Designing a minibinder against a Sphingosinicellaceae peptidoglycan endopeptidase

The site on this peptidoglycan endopeptidase poses a mixed chemical problem. An exposed strand offers backbone hydrogen bonds, a proline-rich loop offers nonpolar surface, and charges of both signs lie close by. An 80-residue minibinder has to accommodate them all at once. Every complex described here is modelled, and every binding outcome is a prediction drawn from those models rather than a measurement.

Target sequence: MPRHSRHIDIARAARACVGTRCRVQGRVPGLALDCIGVAIAAAKGAGLSLSVPHDYCLSADNRDRLAAGLAGAGCLPRDGKPLAGDLALIAVAPAQHHLAVCCGDTFVHAHFGLGRVVEAPLPPEWTPAAWRFPET

Starting binder: PPGLSPRLRRIAYEVLREILRRRGIAPDEVLEIRLRVSPPNASEAELERGGWVLYELKIRGQPRPTFIAVPISYAIAKAQ

In the starting model, the binder's third strand pairs with the target through backbone hydrogen bonds from F67 and A69 to target E119. Binder W52 lies against target H111, L114 and W126, while V70, P71 and Y74 meet the target loop running from P121 to P124. From the binder's first helix, R22 and R23 form salt bridges with target D105 and E119, respectively.

Each candidate is made from the working design, meaning the best so far, and compared with it. Residues belong to the binder unless marked as the target's.

1. Would W52→N with Y74→V strengthen the binder's predicted grip on the target? No, the modelled grip is far weaker. In the working design, W52 on the second strand hydrogen-bonds to target H111 and covers its neighbours, while Y74 on the third helix lies along the target's proline-rich loop. The candidate has no reliable placement, so its contacts are unknown. Losing both aromatic surfaces is a plausible cause, but their effects cannot be separated.

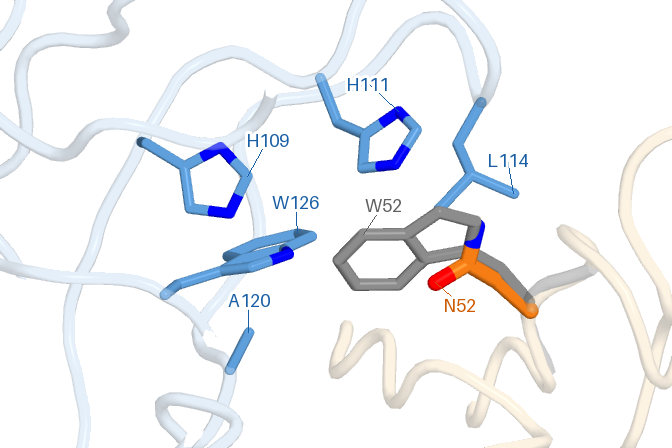
W52→N is overlaid on the earlier design's pose, with the old side chain in gray, the new one in orange, and target residues including H111, L114 and W126 in blue. Here and below, any dashes link polar atoms that lie close in one sampled model; the text counts only contacts that most of the models share.

2. Is the version with W52→L and A69→V predicted to be a better binder than the working design? No, it comes out far poorer. Leucine is nonpolar but lacks tryptophan's broad ring and its hydrogen-bond donor for target H111. Valine adds bulk where A69 meets target V118 in the strand pairing. Either could be responsible, and the model settles on no dependable arrangement.

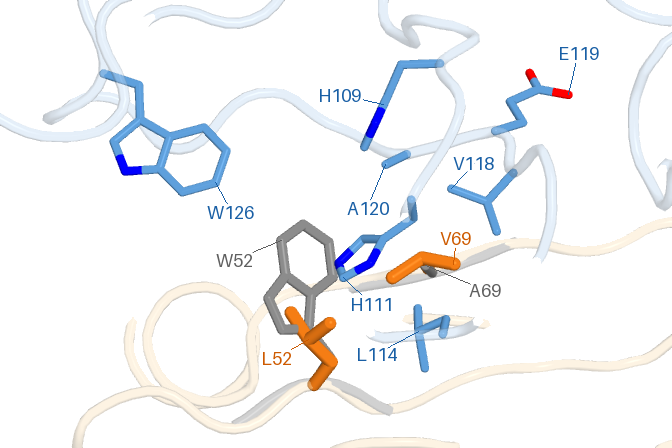
W52→L and A69→V are overlaid on the earlier pose near target H111, V118, E119 and W126.

3. Would you expect W52→H, A69→L, V70→Y and Y74→R to help the binder engage the target? No, they are expected to hinder it severely. The ring facing target H111 shrinks, the side chains facing target V118 and P121 grow, and a charge replaces the aromatic ring beside the target's prolines. With no trustworthy complex to inspect, no single mutation can be blamed.

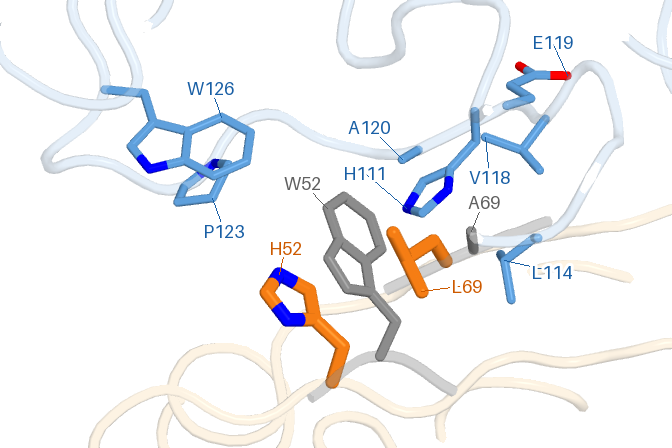
A69→L and W52→H are shown with target H111, L114, V118 and W126.

4. Would Y74→W tighten the modelled grip? Yes, predicted binding strengthens, and this becomes the working design. Tyrosine touches target P121 through P124, whereas tryptophan keeps only target P121. Elsewhere, R36 gains a hydrogen bond to the backbone of target L114, S38 meets target G113, and W52 reaches target H109. R23 no longer sits close to the like charge of target R15, although I19 loses target P121 and R22 loses its salt bridge. The benefit may therefore come from a shift across the interface.

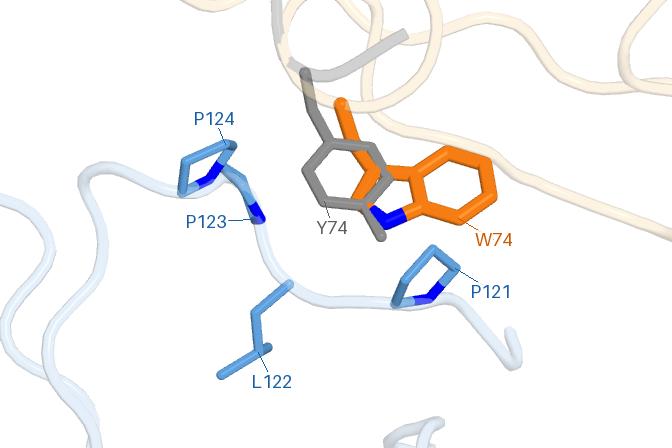
Y74→W is shown beside target P121, L122, P123 and P124.

5. Does the candidate with R36→P and W52→L make a better binder in the model? No, it is predicted to be much poorer. Proline cannot supply R36's hydrogen bond to target L114 and generally fits badly within a strand. Leucine is unlikely to fill the space W52 occupies among target H109, H111, P123 and W126. Both explanations are inferences, since the candidate cannot be placed with confidence.

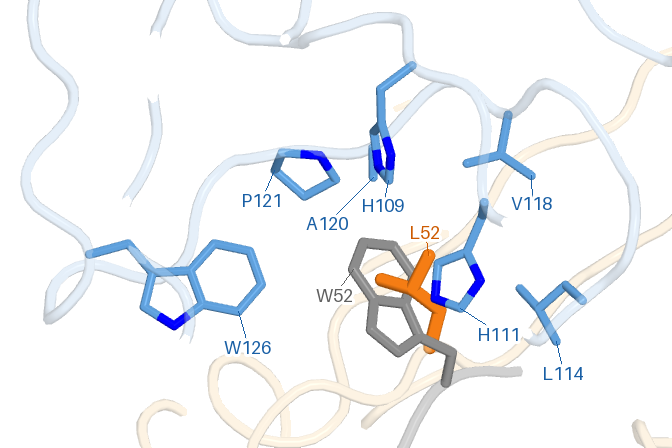
W52→L is shown among target H109, H111, L114 and W126.

6. Should R64→K with V70→M be expected to help engagement? Yes, the prediction improves, and both mutations enter the working design. Neither position 64, in a loop, nor position 70, on the third strand, touches the target consistently before or after. P71 gains contact with target A120 and S73 with target P124, which suggests an indirect effect from one mutation or both.

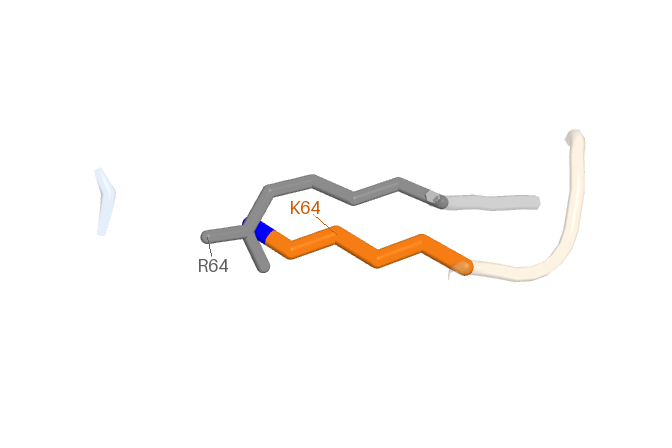
R64→K is shown with no target residue near enough to draw.

7. Would Y55→F give a firmer predicted hold? No, the computed hold is far weaker. This second-strand residue has no lasting target contact with or without its hydroxyl. However, P71 loses target A120, and S73 loses target P124 and its hydrogen bond to target E125. R36 also approaches the like charge of target R116. These shifts may outweigh a salt bridge gained between R23 and target E119 and a hydrogen bond from S38 to target G113, but the contacts do not show why the hydroxyl matters.

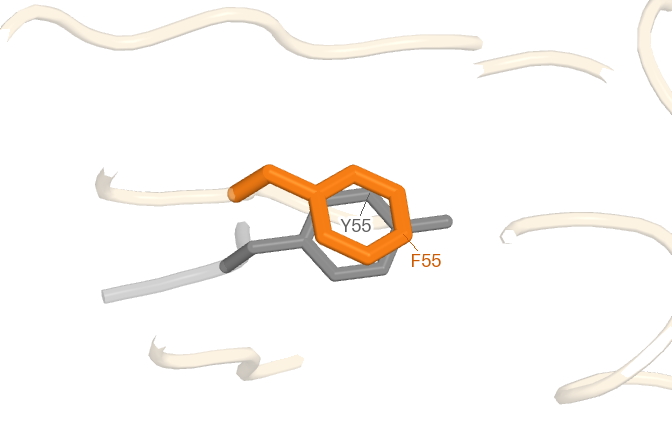
Y55→F is shown without target residues, as none lies close enough.

8. Is a binder carrying E18→R, R36→Y, E44→Q and W74→Y predicted to beat the working design? No, it is modelled as a poorer binder. Helix positions 18 and 44 make no regular contact, and either ring at 74 rests on target P121. Y36 only grazes target L114, where arginine makes a hydrogen bond. M70 gains target P121, but P71 loses target A120 and S73 loses target P124 and E125. The missing hydrogen bonds may contribute, though no mutation is tested alone.

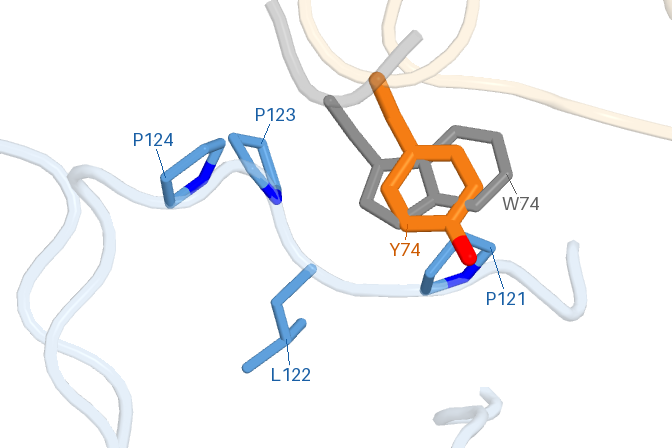
W74→Y is shown against the target loop from P121 to P124.

9. Would you expect P71→W to improve engagement? No, it is predicted to hinder it greatly. P71, on the third strand, fits against target A120, P121 and P123, while the much larger tryptophan touches only target P123. W52 also loses target P123 and S73 loses target P124, although I19 and R22 regain their starting contacts. The compact proline probably lets the binder nestle against this loop in a way tryptophan cannot.

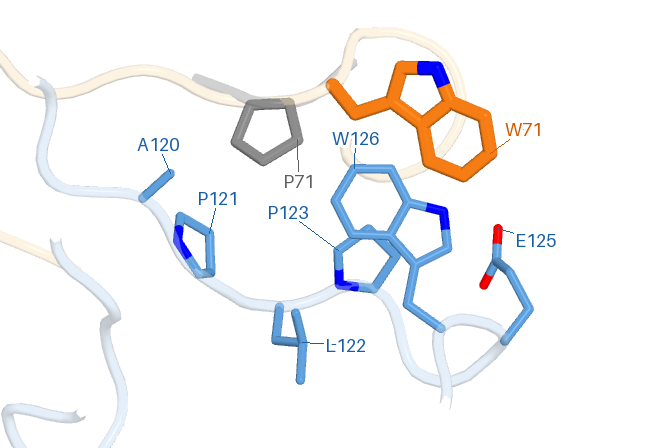
P71→W is shown with target A120, P121, P123 and W126.

10. Would P40→A, Y55→F, M70→V and W74→Y together strengthen the modelled grip? Yes, predicted binding is stronger, and all four carry forward into the working design. Positions 40, 55 and 70 have no persistent target contact before or after, and position 74 stays on target P121. The first helix engages more, with I19 against target T106 and P121 and R22 against target D105, while S38 gives up target G113 and W52 gives up target H109 and L114. Y55→F is very costly alone in candidate 7, so its effect appears to depend on the surrounding sequence.

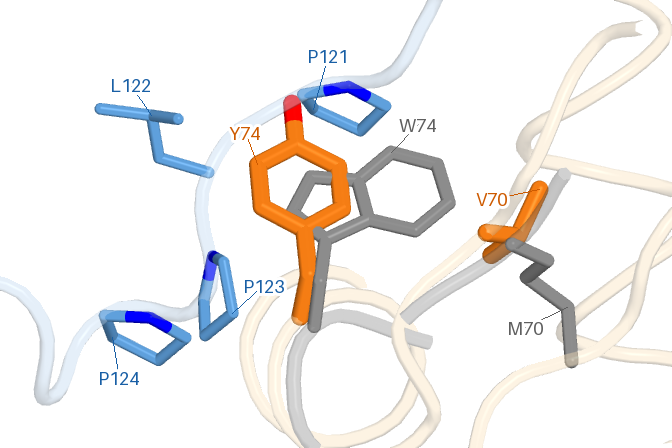
W74→Y and M70→V are shown near target P121, L122, P123 and P124.

11. Is the version with L54→V and I68→Q the better binder by prediction? No, it is computed to be poorer. Valine on the second strand keeps leucine's contact with target L114. On the third strand, glutamine hydrogen-bonds to the backbone of target E119, which isoleucine merely brushes, but R36 loses its bond to target L114. A polar group must shed water to make a hydrogen bond, so the new one may bring little net gain.

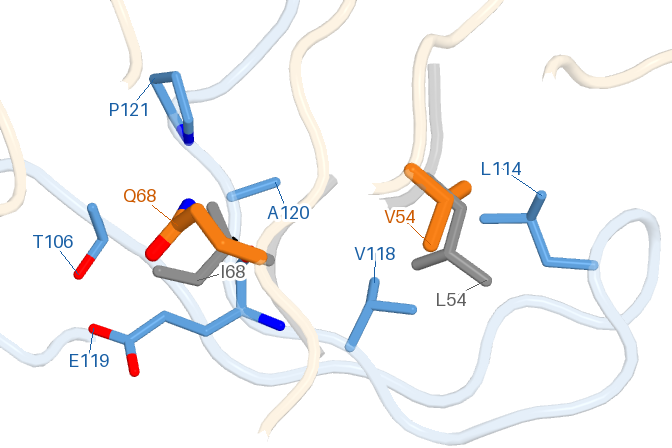
I68→Q and L54→V are shown with target T106, L114, V118 and E119.

12. Would you expect A69→V alone to help the binder engage? No, predicted engagement is far worse. Valine keeps alanine's backbone hydrogen bond to target E119 and its contact with target V118, and also reaches target L114 and A120. R36, meanwhile, loses its hydrogen bond to target L114. The added contacts probably reflect crowding, with a branched side chain wedged into a space suited to a methyl group.

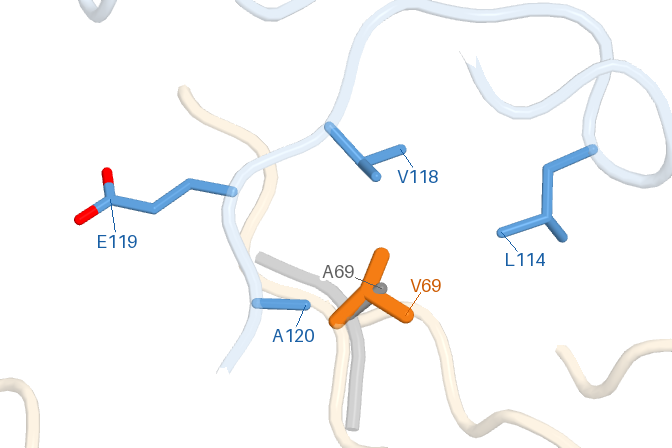
A69→V is shown among target L114, V118, E119 and A120.

13. Would Y74→F strengthen the predicted hold? No, modelled binding stays roughly where it is, and the working design keeps tyrosine. Both rings lie against target P121. Aromatic faces commonly pair well with proline, and the hydroxyl seems to add little here.

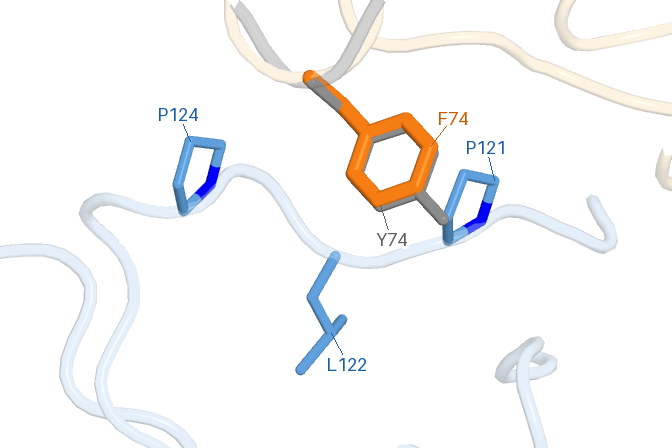
Y74→F is shown beside target P121, L122 and P124.

14. Do R23→K, W52→L, P71→F and Y74→E yield a better predicted binder? No, they yield a far poorer one in the model. In the working design, R23 pairs with target E119, W52 bonds to target H111, and P71 and Y74 cover the target's prolines. Lysine preserves the charge, but the other mutations remove a donor, add bulk and put an acid beside nonpolar surface. No credible binding arrangement emerges, so their shares of the loss are unknown.

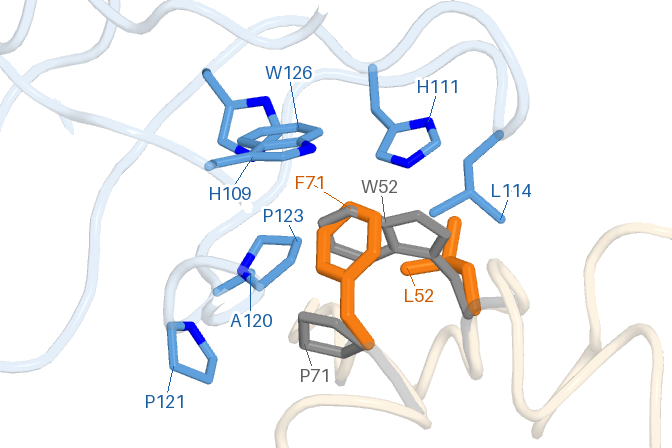
W52→L and P71→F are overlaid on the earlier pose near target H111, P121, P123 and W126.

15. Would you expect I19→V, D28→W, S38→V and Q62→E to aid engagement? No, predicted engagement seems unaffected, and the working design stands. The shorter V19 keeps target T106 but loses target P121, and V38 touches target L114 as serine does. Loop positions 28 and 62 form no stable contact in either version. W52 regains target L114, and R36 is no longer close to target R116. The mutations may each be tolerated, or small gains and losses may cancel.

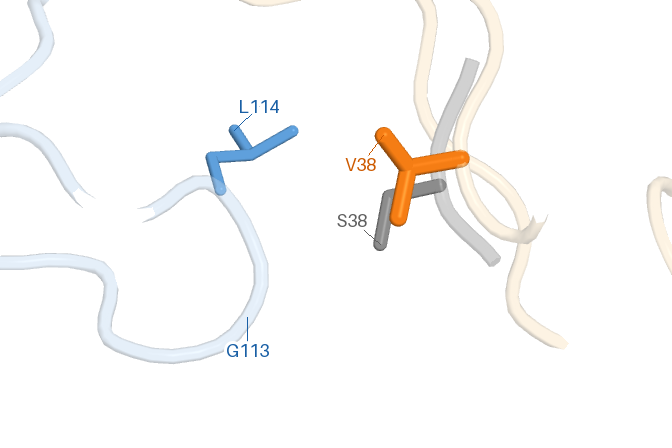
S38→V is shown next to target G113 and L114.

16. Would R23→N, T66→F, A69→H and S73→R tighten the computed grip? No, it is predicted to weaken sharply. Asparagine cannot form R23's salt bridge with target E119, and arginine replaces the small serine that bonds to target E125. Phenylalanine adds bulk where T66 skims target V18. The candidate's placement is too uncertain to read contacts from, though candidate 12 makes crowding by histidine at 69 a reasonable suspect.

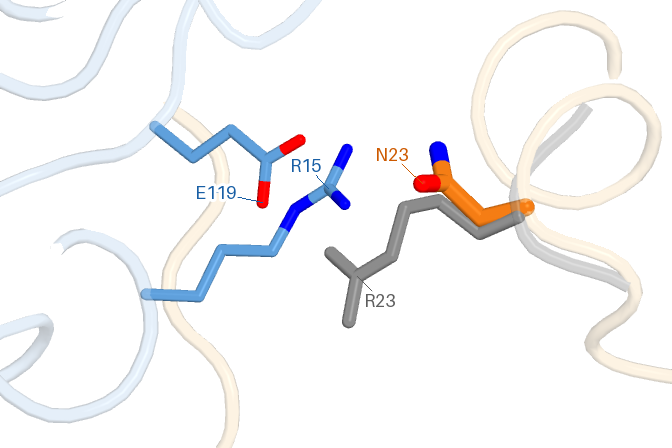
R23→N is overlaid on the earlier pose beside target R15 and E119.

17. Is the candidate with L54→V and F67→M predicted to bind better than the working design? No, the two are modelled as on par, and neither mutation is kept. V54 still touches target L114. Methionine loses phenylalanine's contact with target V18 but retains target G19 and R116 and the backbone bond to target E119. R36 loses both its hydrogen bond and its like-charge neighbour. Since candidate 11 shares L54→V, its decline may owe more to I68→Q, although neither candidate isolates a mutation.

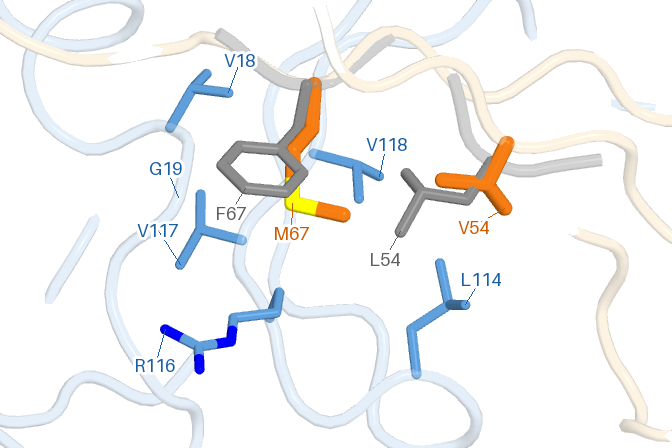
F67→M and L54→V are shown with target V18, G19, L114 and R116.

Candidate 10 is the best design overall, and it is predicted to bind far better than the start. Positions 70 and 74 have returned to their original residues, leaving P40→A, Y55→F and R64→K as the only differences. None touches the target steadily, so direct contacts do not explain the gain. An effect on the binder's shape or seating is possible.

Final binder: PPGLSPRLRRIAYEVLREILRRRGIAPDEVLEIRLRVSPANASEAELERGGWVLFELKIRGQPKPTFIAVPISYAIAKAQ

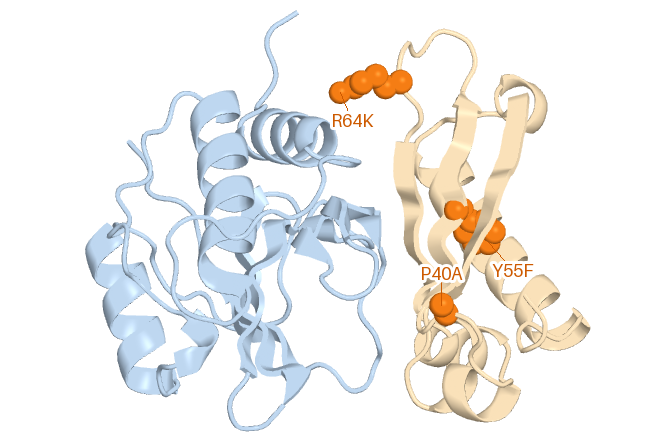
The final complex shows the target in pale blue and the binder in pale orange, with side chains that differ from the start as orange spheres.

The predictions favor a binder that pairs its third strand with target E119 through the backbone at positions 67 and 69. Position 69 does best with a small side chain, alanine, while 67 suits a large nonpolar one, phenylalanine or apparently methionine. The target's proline-rich loop favors compact proline at 71 and an aromatic ring at 74, where tyrosine, phenylalanine and tryptophan each serve in a suitable background. Tryptophan is the safest choice at 52, against target H111 and W126: every candidate replacing it fares far worse, although each also carries other mutations.

Around this core, the favored design has nonpolar side chains at 19 and 54, salt bridges from R22 and R23 to target D105 and E119, and hydrogen bonds from R36 to the backbone of target L114 and from S73 to target E125. The predictions argue most directly against added bulk at 69 or 71, and more tentatively against a smaller residue at 52, a charge at 74 or glutamine at 68.